Replacements in a minibinder against methionyl-tRNA formyltransferase

Target, methionyl-tRNA formyltransferase from Nitrincola nitratireducens: MHLARHVRGLNPWPVAWCQLNDQILRVWDAQAIDTNTPHAEPGTLVAITKEQLIIAVGEGALALNTIQLPGHKAQPVSALLNGKHPFLLQQRFY

Starting binder, 90 residues: SRRREIARLAKRHGEEMVEAAREIPDEEERNRLVDEHIREIKGMKKKELRSYMLTMLYYAVKAFEENPDPEAMKKYSAMSDRLAEFVASQ

Predicted structure:
Amino acid sequence: MHLARHVRGLNPWPVAWCQLNDQILRVWDAQAIDTNTPHAEPGTLVAITKEQLIIAVGEGALALNTIQLPGHKAQPVSALLNGKHPFLLQQRFY
Amino acid sequence: SRRREIARLAKRHGEEMVEAAREIPDEEERNRLVDEHIREIKGMKKKELRSYMLTMLYYAVKAFEENPDPEAMKKYSAMSDRLAEFVASQ
């Protein structure tokens, strides 16, 4: 609880955006993963957990915790995954 | 390699944008830095721009995880939006 609140509570505004298919997503909360470069192309959705979307980056990966789909409020990824969502393993983010 | 070159540029640009968001109160000055970055990425292909933008986001996230600063995050977000508008036009 305390750790999770600390991470999410520090970013009340969009940090950046990325593109999935033709939709622009705003990233409100993310973590950088300092693992070795994954074997996937940068931008590939390499994992979907209960709480995160994991996207390959050449030097590591991004774990997205809270994102905003166009026309919607920002939501935790866990909430998006419980409902209808557009995410598929191996799709490319831009 | 080309991929490594793009990653080095994105790391530098990301670090510079974070530093500017923390240290430069004047929005026009921050926008001039973004415009300089835009000039350096002109001519990149769409695939290269995608890798550049994701790598920049990665380094910005690392920086704000290490030293959270909500005011700087707002300024960074505005700078990132300006850069993203250019990228989307390509």

The site was a patch of strands and loops, met mainly by the binder's third and fourth helices. On helix 3, binder L57, Y58 and V61 gathered around target L62, while K62 formed a salt bridge with target D34. Helix 4 lay against target P14 and W17, with binder D81 paired to target R26. All structures and binding effects here were computed, and none was measured.

Trial 1. Introduced into the starting binder, L57Q+A84G gave an improved predicted affinity. On helix 3, L57 had packed against target A16, V27 and L62. Glutamine kept only A16 of these but hydrogen-bonded to the backbone of target W17. On helix 4, A84 had rested on that tryptophan, which glycine hardly reached. An amide suits an exposed strand backbone, though the two replacements were not separated, so neither can take the credit. Both were carried forward as the current lead.

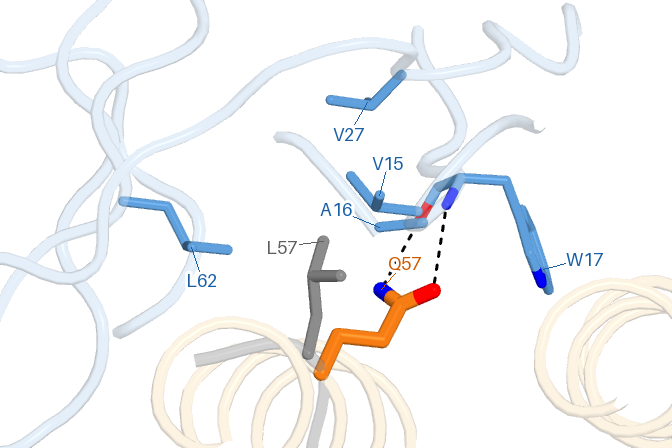
L57Q beside target A16, W17, V27 and L62, with the old side chain gray, the new one orange and target residues blue. These views use one predicted model apiece and draw its polar contacts as dashes; the discussion ignores those that don't recur across predictions.

Trial 2. In terms of binding the target, L54F was predicted to make the binder superior to the current lead. This helix 3 leucine had touched only target Y94, whereas phenylalanine reached C18, G43, I55 and F93 as well. The ring probably filled a largely hydrophobic pocket that leucine had left open. Nearby, binder R50 gained a hydrogen bond to the backbone of target F93. L54F was kept.

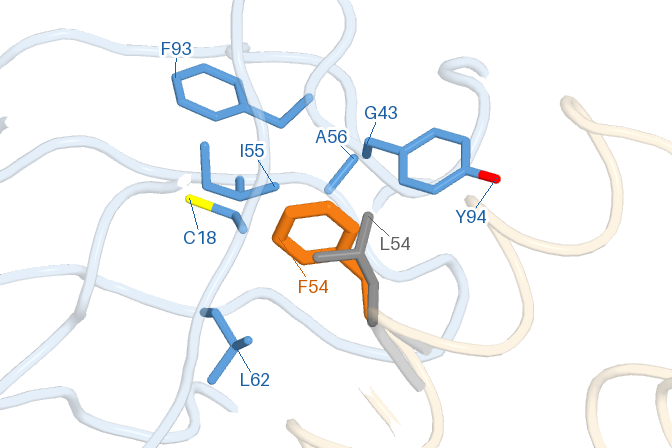
L54F with target C18, G43, I55, F93 and Y94.

Trial 3. Y58W was a neutral change for predicted binding. The helix 3 tyrosine had packed on target A32, V57, G60, A61 and L62, and hydrogen-bonded to D34 and the I33 backbone. Tryptophan covered much the same surface, kept the I33 bond and traded the D34 bond for one to the target A61 backbone. Either large aromatic with a hydrogen-bond donor seemed to serve. The current lead retained Y58.

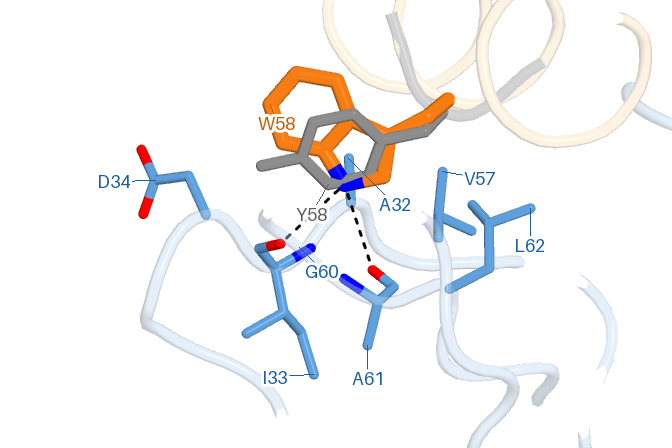
Y58W among target A32, I33, D34, V57, A61 and L62.

Trial 4. Once E65V+P70I was made, the modelled interaction with the target was severely undermined. E65, on helix 3, had lain against target Q31 and hydrogen-bonded to the A32 backbone. Valine did neither and only grazed A30. On helix 4, P70 had brushed target W13, while isoleucine settled on P12. Losing a polar link to the strand was a plausible cost, but removing the proline may also have mattered. Both were discarded.

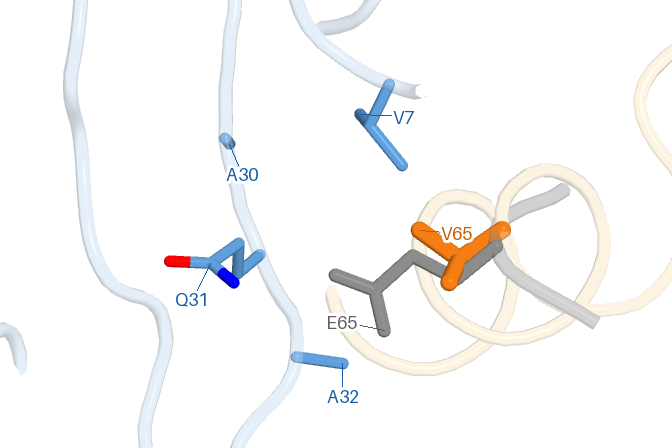
E65V near target A30, Q31 and A32.

Trial 5. Introduced into the current lead, Y58Q gave a badly compromised predicted affinity. The glutamine could not be placed with confidence, so there were no reliable new contacts to compare. Since tryptophan had been tolerated, the likely loss was the broad ring surface against target A32, V57 and L62, which a slim polar side chain cannot supply. Y58 stayed.

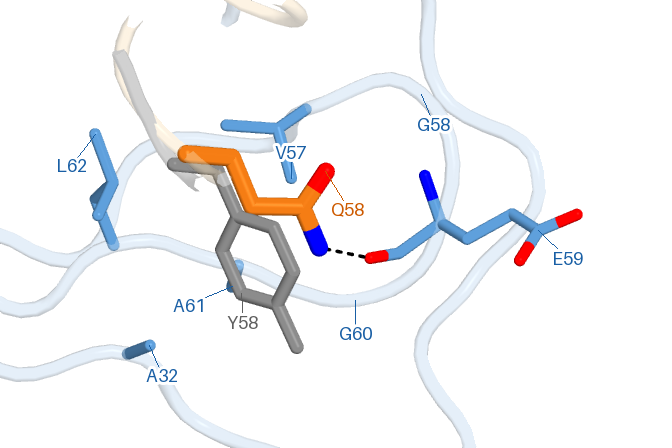
Y58Q with target A32, V57, G60, A61 and L62.

Trial 6. For binding the target, V61Y was expected to make the binder far inferior to the current lead. The valine, one turn along helix 3 from Y58, had sat against target A30, Q31, A32 and L62. Tyrosine kept A30 and L62 but exchanged the other two for V15 and A16, and binder Y58 lost its bond to the target I33 backbone. The ring was probably too bulky for this spot and disturbed its neighbor. It was not kept.

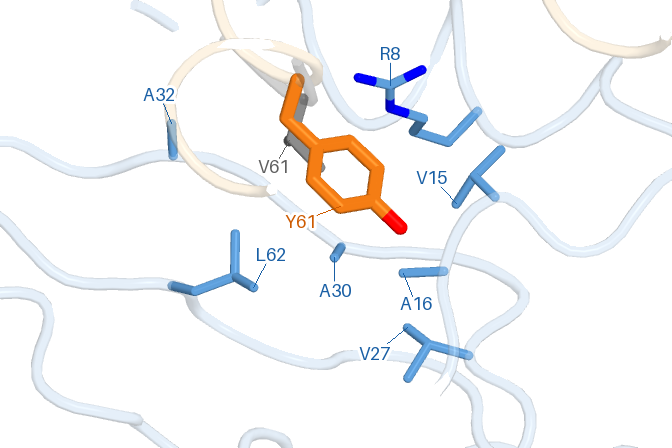
V61Y beside target V15, A16, A30, A32 and L62.

Trial 7. R50D was a major setback for predicted binding. On helix 3, the arginine had stretched along target G43, R92, F93 and Y94 and bonded to the F93 backbone. Aspartate touched only F93 and Y94, without that bond, and binder K46 and F54 both lost contact with target Y94. Removing the positive charge beside target R92 might have looked helpful, but arginine's reach and hydrogen bonding apparently mattered more. R50 remained.

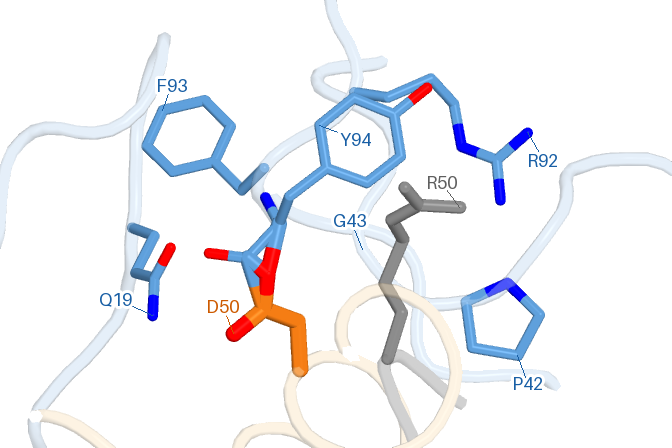
R50D near target G43, R92, F93 and Y94.

Trial 8. With K47R made, the modelled interaction was preserved at about the level of the current lead. The lysine, early in helix 3, had rested against target E41, and arginine formed a salt bridge with it. Exposed ion pairs often add little because water competes for both charges, which may explain the result. The current lead kept K47.

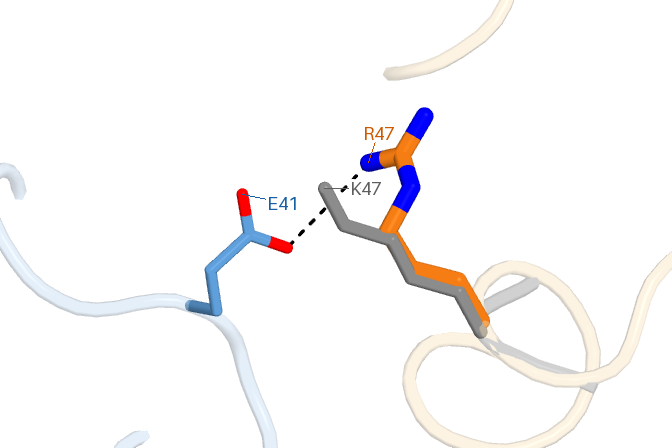
K47R next to target E41.

Trial 9. Introduced together, S51F+Y58V sharply compromised the predicted affinity. Both sat on helix 3, where S51 had touched target P42 and Y58 had spanned the patch around target A32 and L62. Neither new side chain had a dependable modelled position. Losing the ring at 58 could have been enough, as with glutamine, so the effect of S51F itself remained unknown. Neither was carried forward.

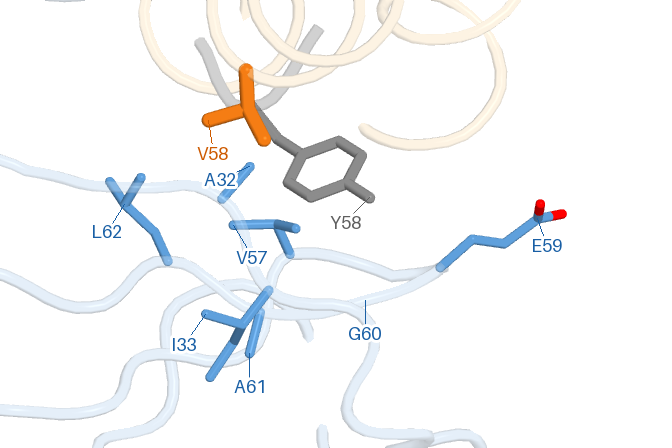
Y58V with target A32, I33, V57, A61 and L62.

Trial 10. F54Y was predicted to leave the binder inferior to the current lead. Tyrosine touched the same five target residues as phenylalanine and added a hydrogen bond to the Y94 backbone. However, binder R50 lost its bond to the target F93 backbone and its packing on R92, binder K46 left target Y94, and binder K47 came near the like charge of target R92. Accommodating the hydroxyl seemed to cost the surroundings more than its bond repaid. F54 stayed.

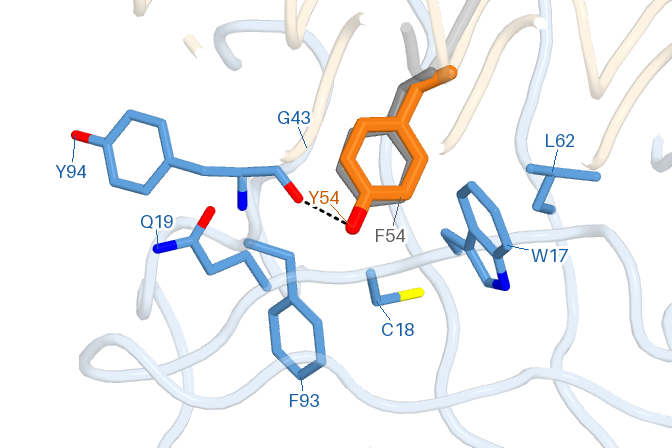
F54Y among target C18, G43, F93 and Y94.

Trial 11. E65I was a setback for computed binding. Isoleucine kept the contact with target Q31 and reached R5, H6 and V7, but it could not make glutamate's hydrogen bond to the A32 backbone. Binder V61 also lost contact with target A32. As valine had lacked the same bond, this suggested that polar anchoring here was worth more than extra hydrophobic contact. E65 was retained.

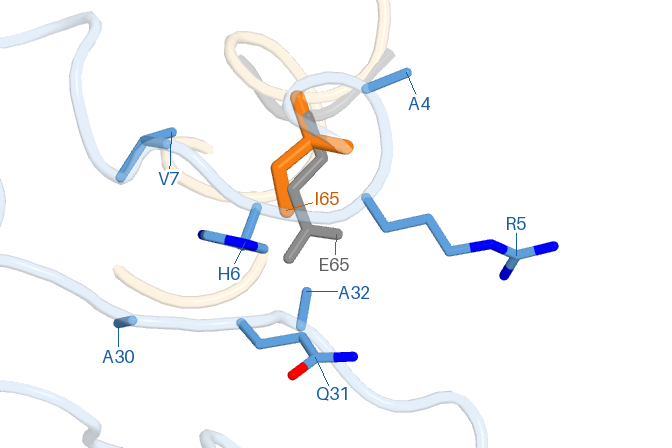
E65I beside target R5, H6, V7, Q31 and A32.

Trial 12. Once L49I+V87F was made, the predicted interaction was essentially preserved. At position 49 on helix 3, leucine and isoleucine alike only skimmed target Y94. On helix 4, V87 had touched target W17 and Y94, with a hydrogen bond from its own backbone to the latter, while phenylalanine kept just W17. These contacts with Y94 appeared dispensable, although offsetting effects could not be excluded. The pair was not adopted.

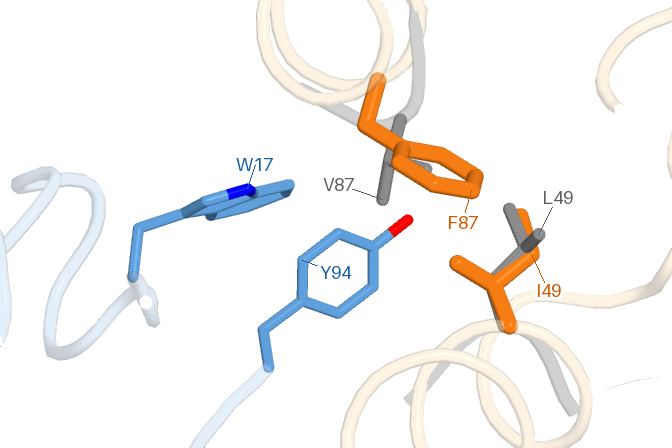
V87F and L49I with target W17 and Y94.

Trial 13. Introduced into the current lead, A88N gave an improved predicted affinity. Near the end of helix 4, alanine had fallen just short of firm contact with target W17, Q19 and I24. Asparagine packed on W17 and I24 and hydrogen-bonded to Q19. A slightly longer side chain with an amide tip probably suited this mixed polar and hydrophobic surface. Elsewhere, binder R50 gained a hydrogen bond to target Y94, while binder V87 stopped packing on it. A88N was kept.

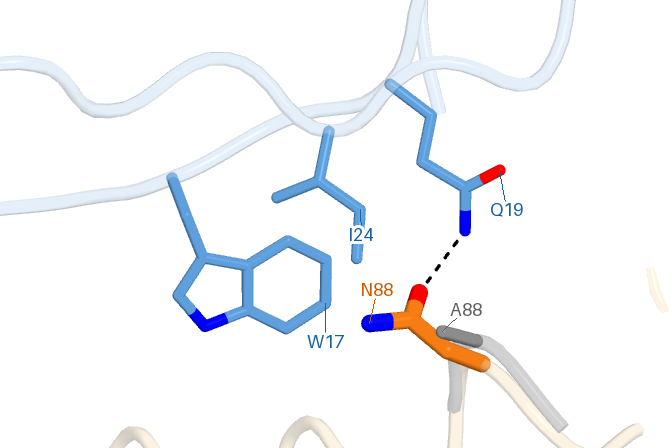
A88N beside target W17, Q19 and I24.

Trial 14. In terms of binding, R50T was expected to make the binder inferior to the current lead. Arginine had packed on target R92, F93 and Y94 and bonded to Y94, whereas threonine merely brushed Q19 and G43. Binder F54 lost target Y94, Y58 lost its bond to the target I33 backbone, and Q57 switched its bond from the backbone of target W17 to that of P14. Like aspartate, threonine seemed too short to hold the target's terminal loop. R50 stayed.

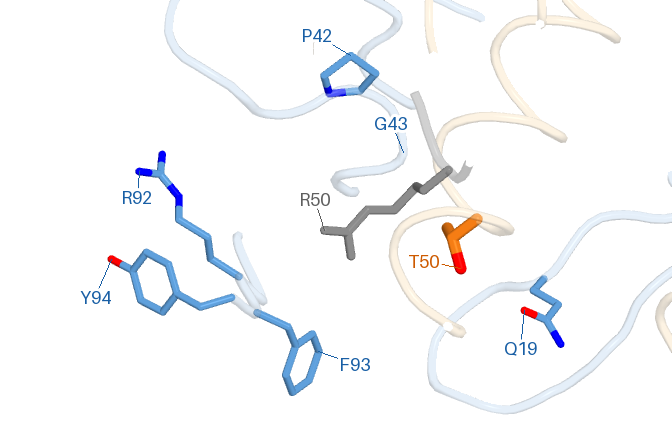
R50T near target Q19, G43, R92, F93 and Y94.

Trial 15. E66K was neutral for predicted binding. Neither side chain at this helix 3 position made a lasting contact with the target, which probably explains why reversing the charge mattered so little. Binder R3 and K47 lost contacts with target A40 and E41, respectively, at no evident cost. The replacement was not kept.

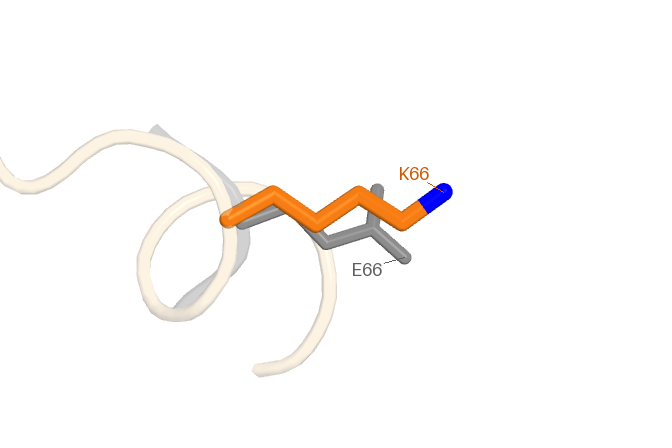
E66K, with no target residue close enough to be drawn.

Trial 16. With K45S made, the modelled interaction remained much as in the current lead. In the loop before helix 3, neither lysine nor serine steadily touched the target, so shortening the side chain had little to disrupt. Binder Y58 gained packing on target I33, and binder K47 lost it on target E41. K45 was retained.

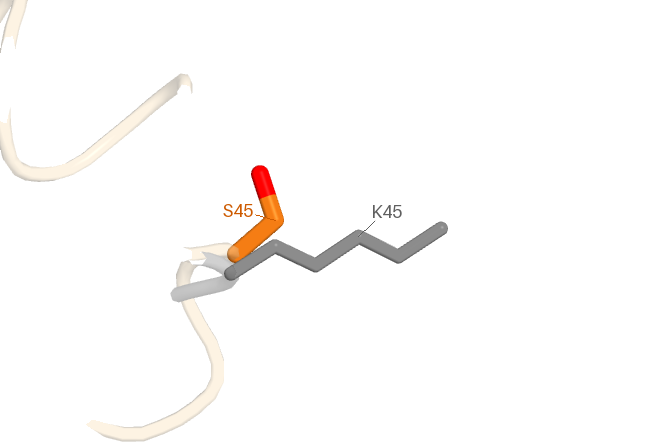
K45S, with no target residue near enough to be shown.

The best design carried L54F+L57Q+A84G+A88N. It was predicted to bind far better than the starting binder, with a confidently modelled interface.

Final binder: SRRREIARLAKRHGEEMVEAAREIPDEEERNRLVDEHIREIKGMKKKELRSYMFTMQYYAVKAFEENPDPEAMKKYSAMSDRLGEFVNSQ

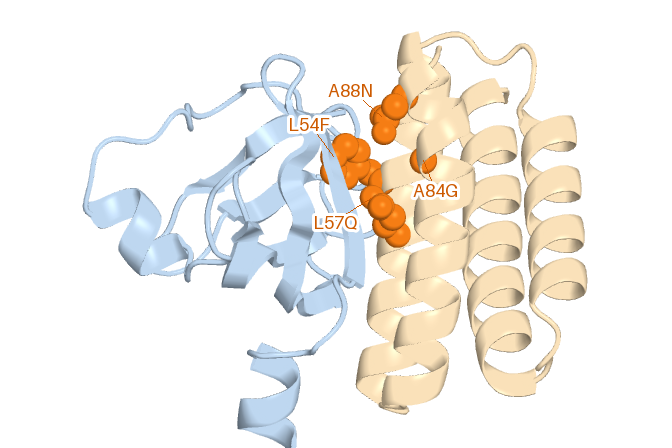
The whole final complex, with the target pale blue, the binder pale orange and side chains that differ from the start as orange spheres.

For this target, the predictions favored an interface carried by helix 3, with two aromatic anchors. Binder position 54 did best with phenylalanine against target C18, G43, I55, F93 and Y94. Position 58 called for tyrosine or tryptophan, lying over target A32, V57 and L62 and bonding to the I33 backbone. Around these, the predictions favored a long arginine at 50 along the target's terminal loop, a compact valine at 61, and glutamate at 65 to bond to the target A32 backbone. On helix 4, asparagine at 88 suited target W17, Q19 and I24. Binder Q57 and G84 were favored as a pair, with their separate contributions unknown.

The predictions argued against short side chains at binder position 50, a hydroxyl on the ring at 54, losing the ring at 58, a bulky ring at 61 and hydrophobic replacements at 65. The replacements tried at 45, 47, 49, 66 and 87 made little difference. An added contact tended to help when the neighboring anchors kept their hold, so each new one should be weighed against what it displaces.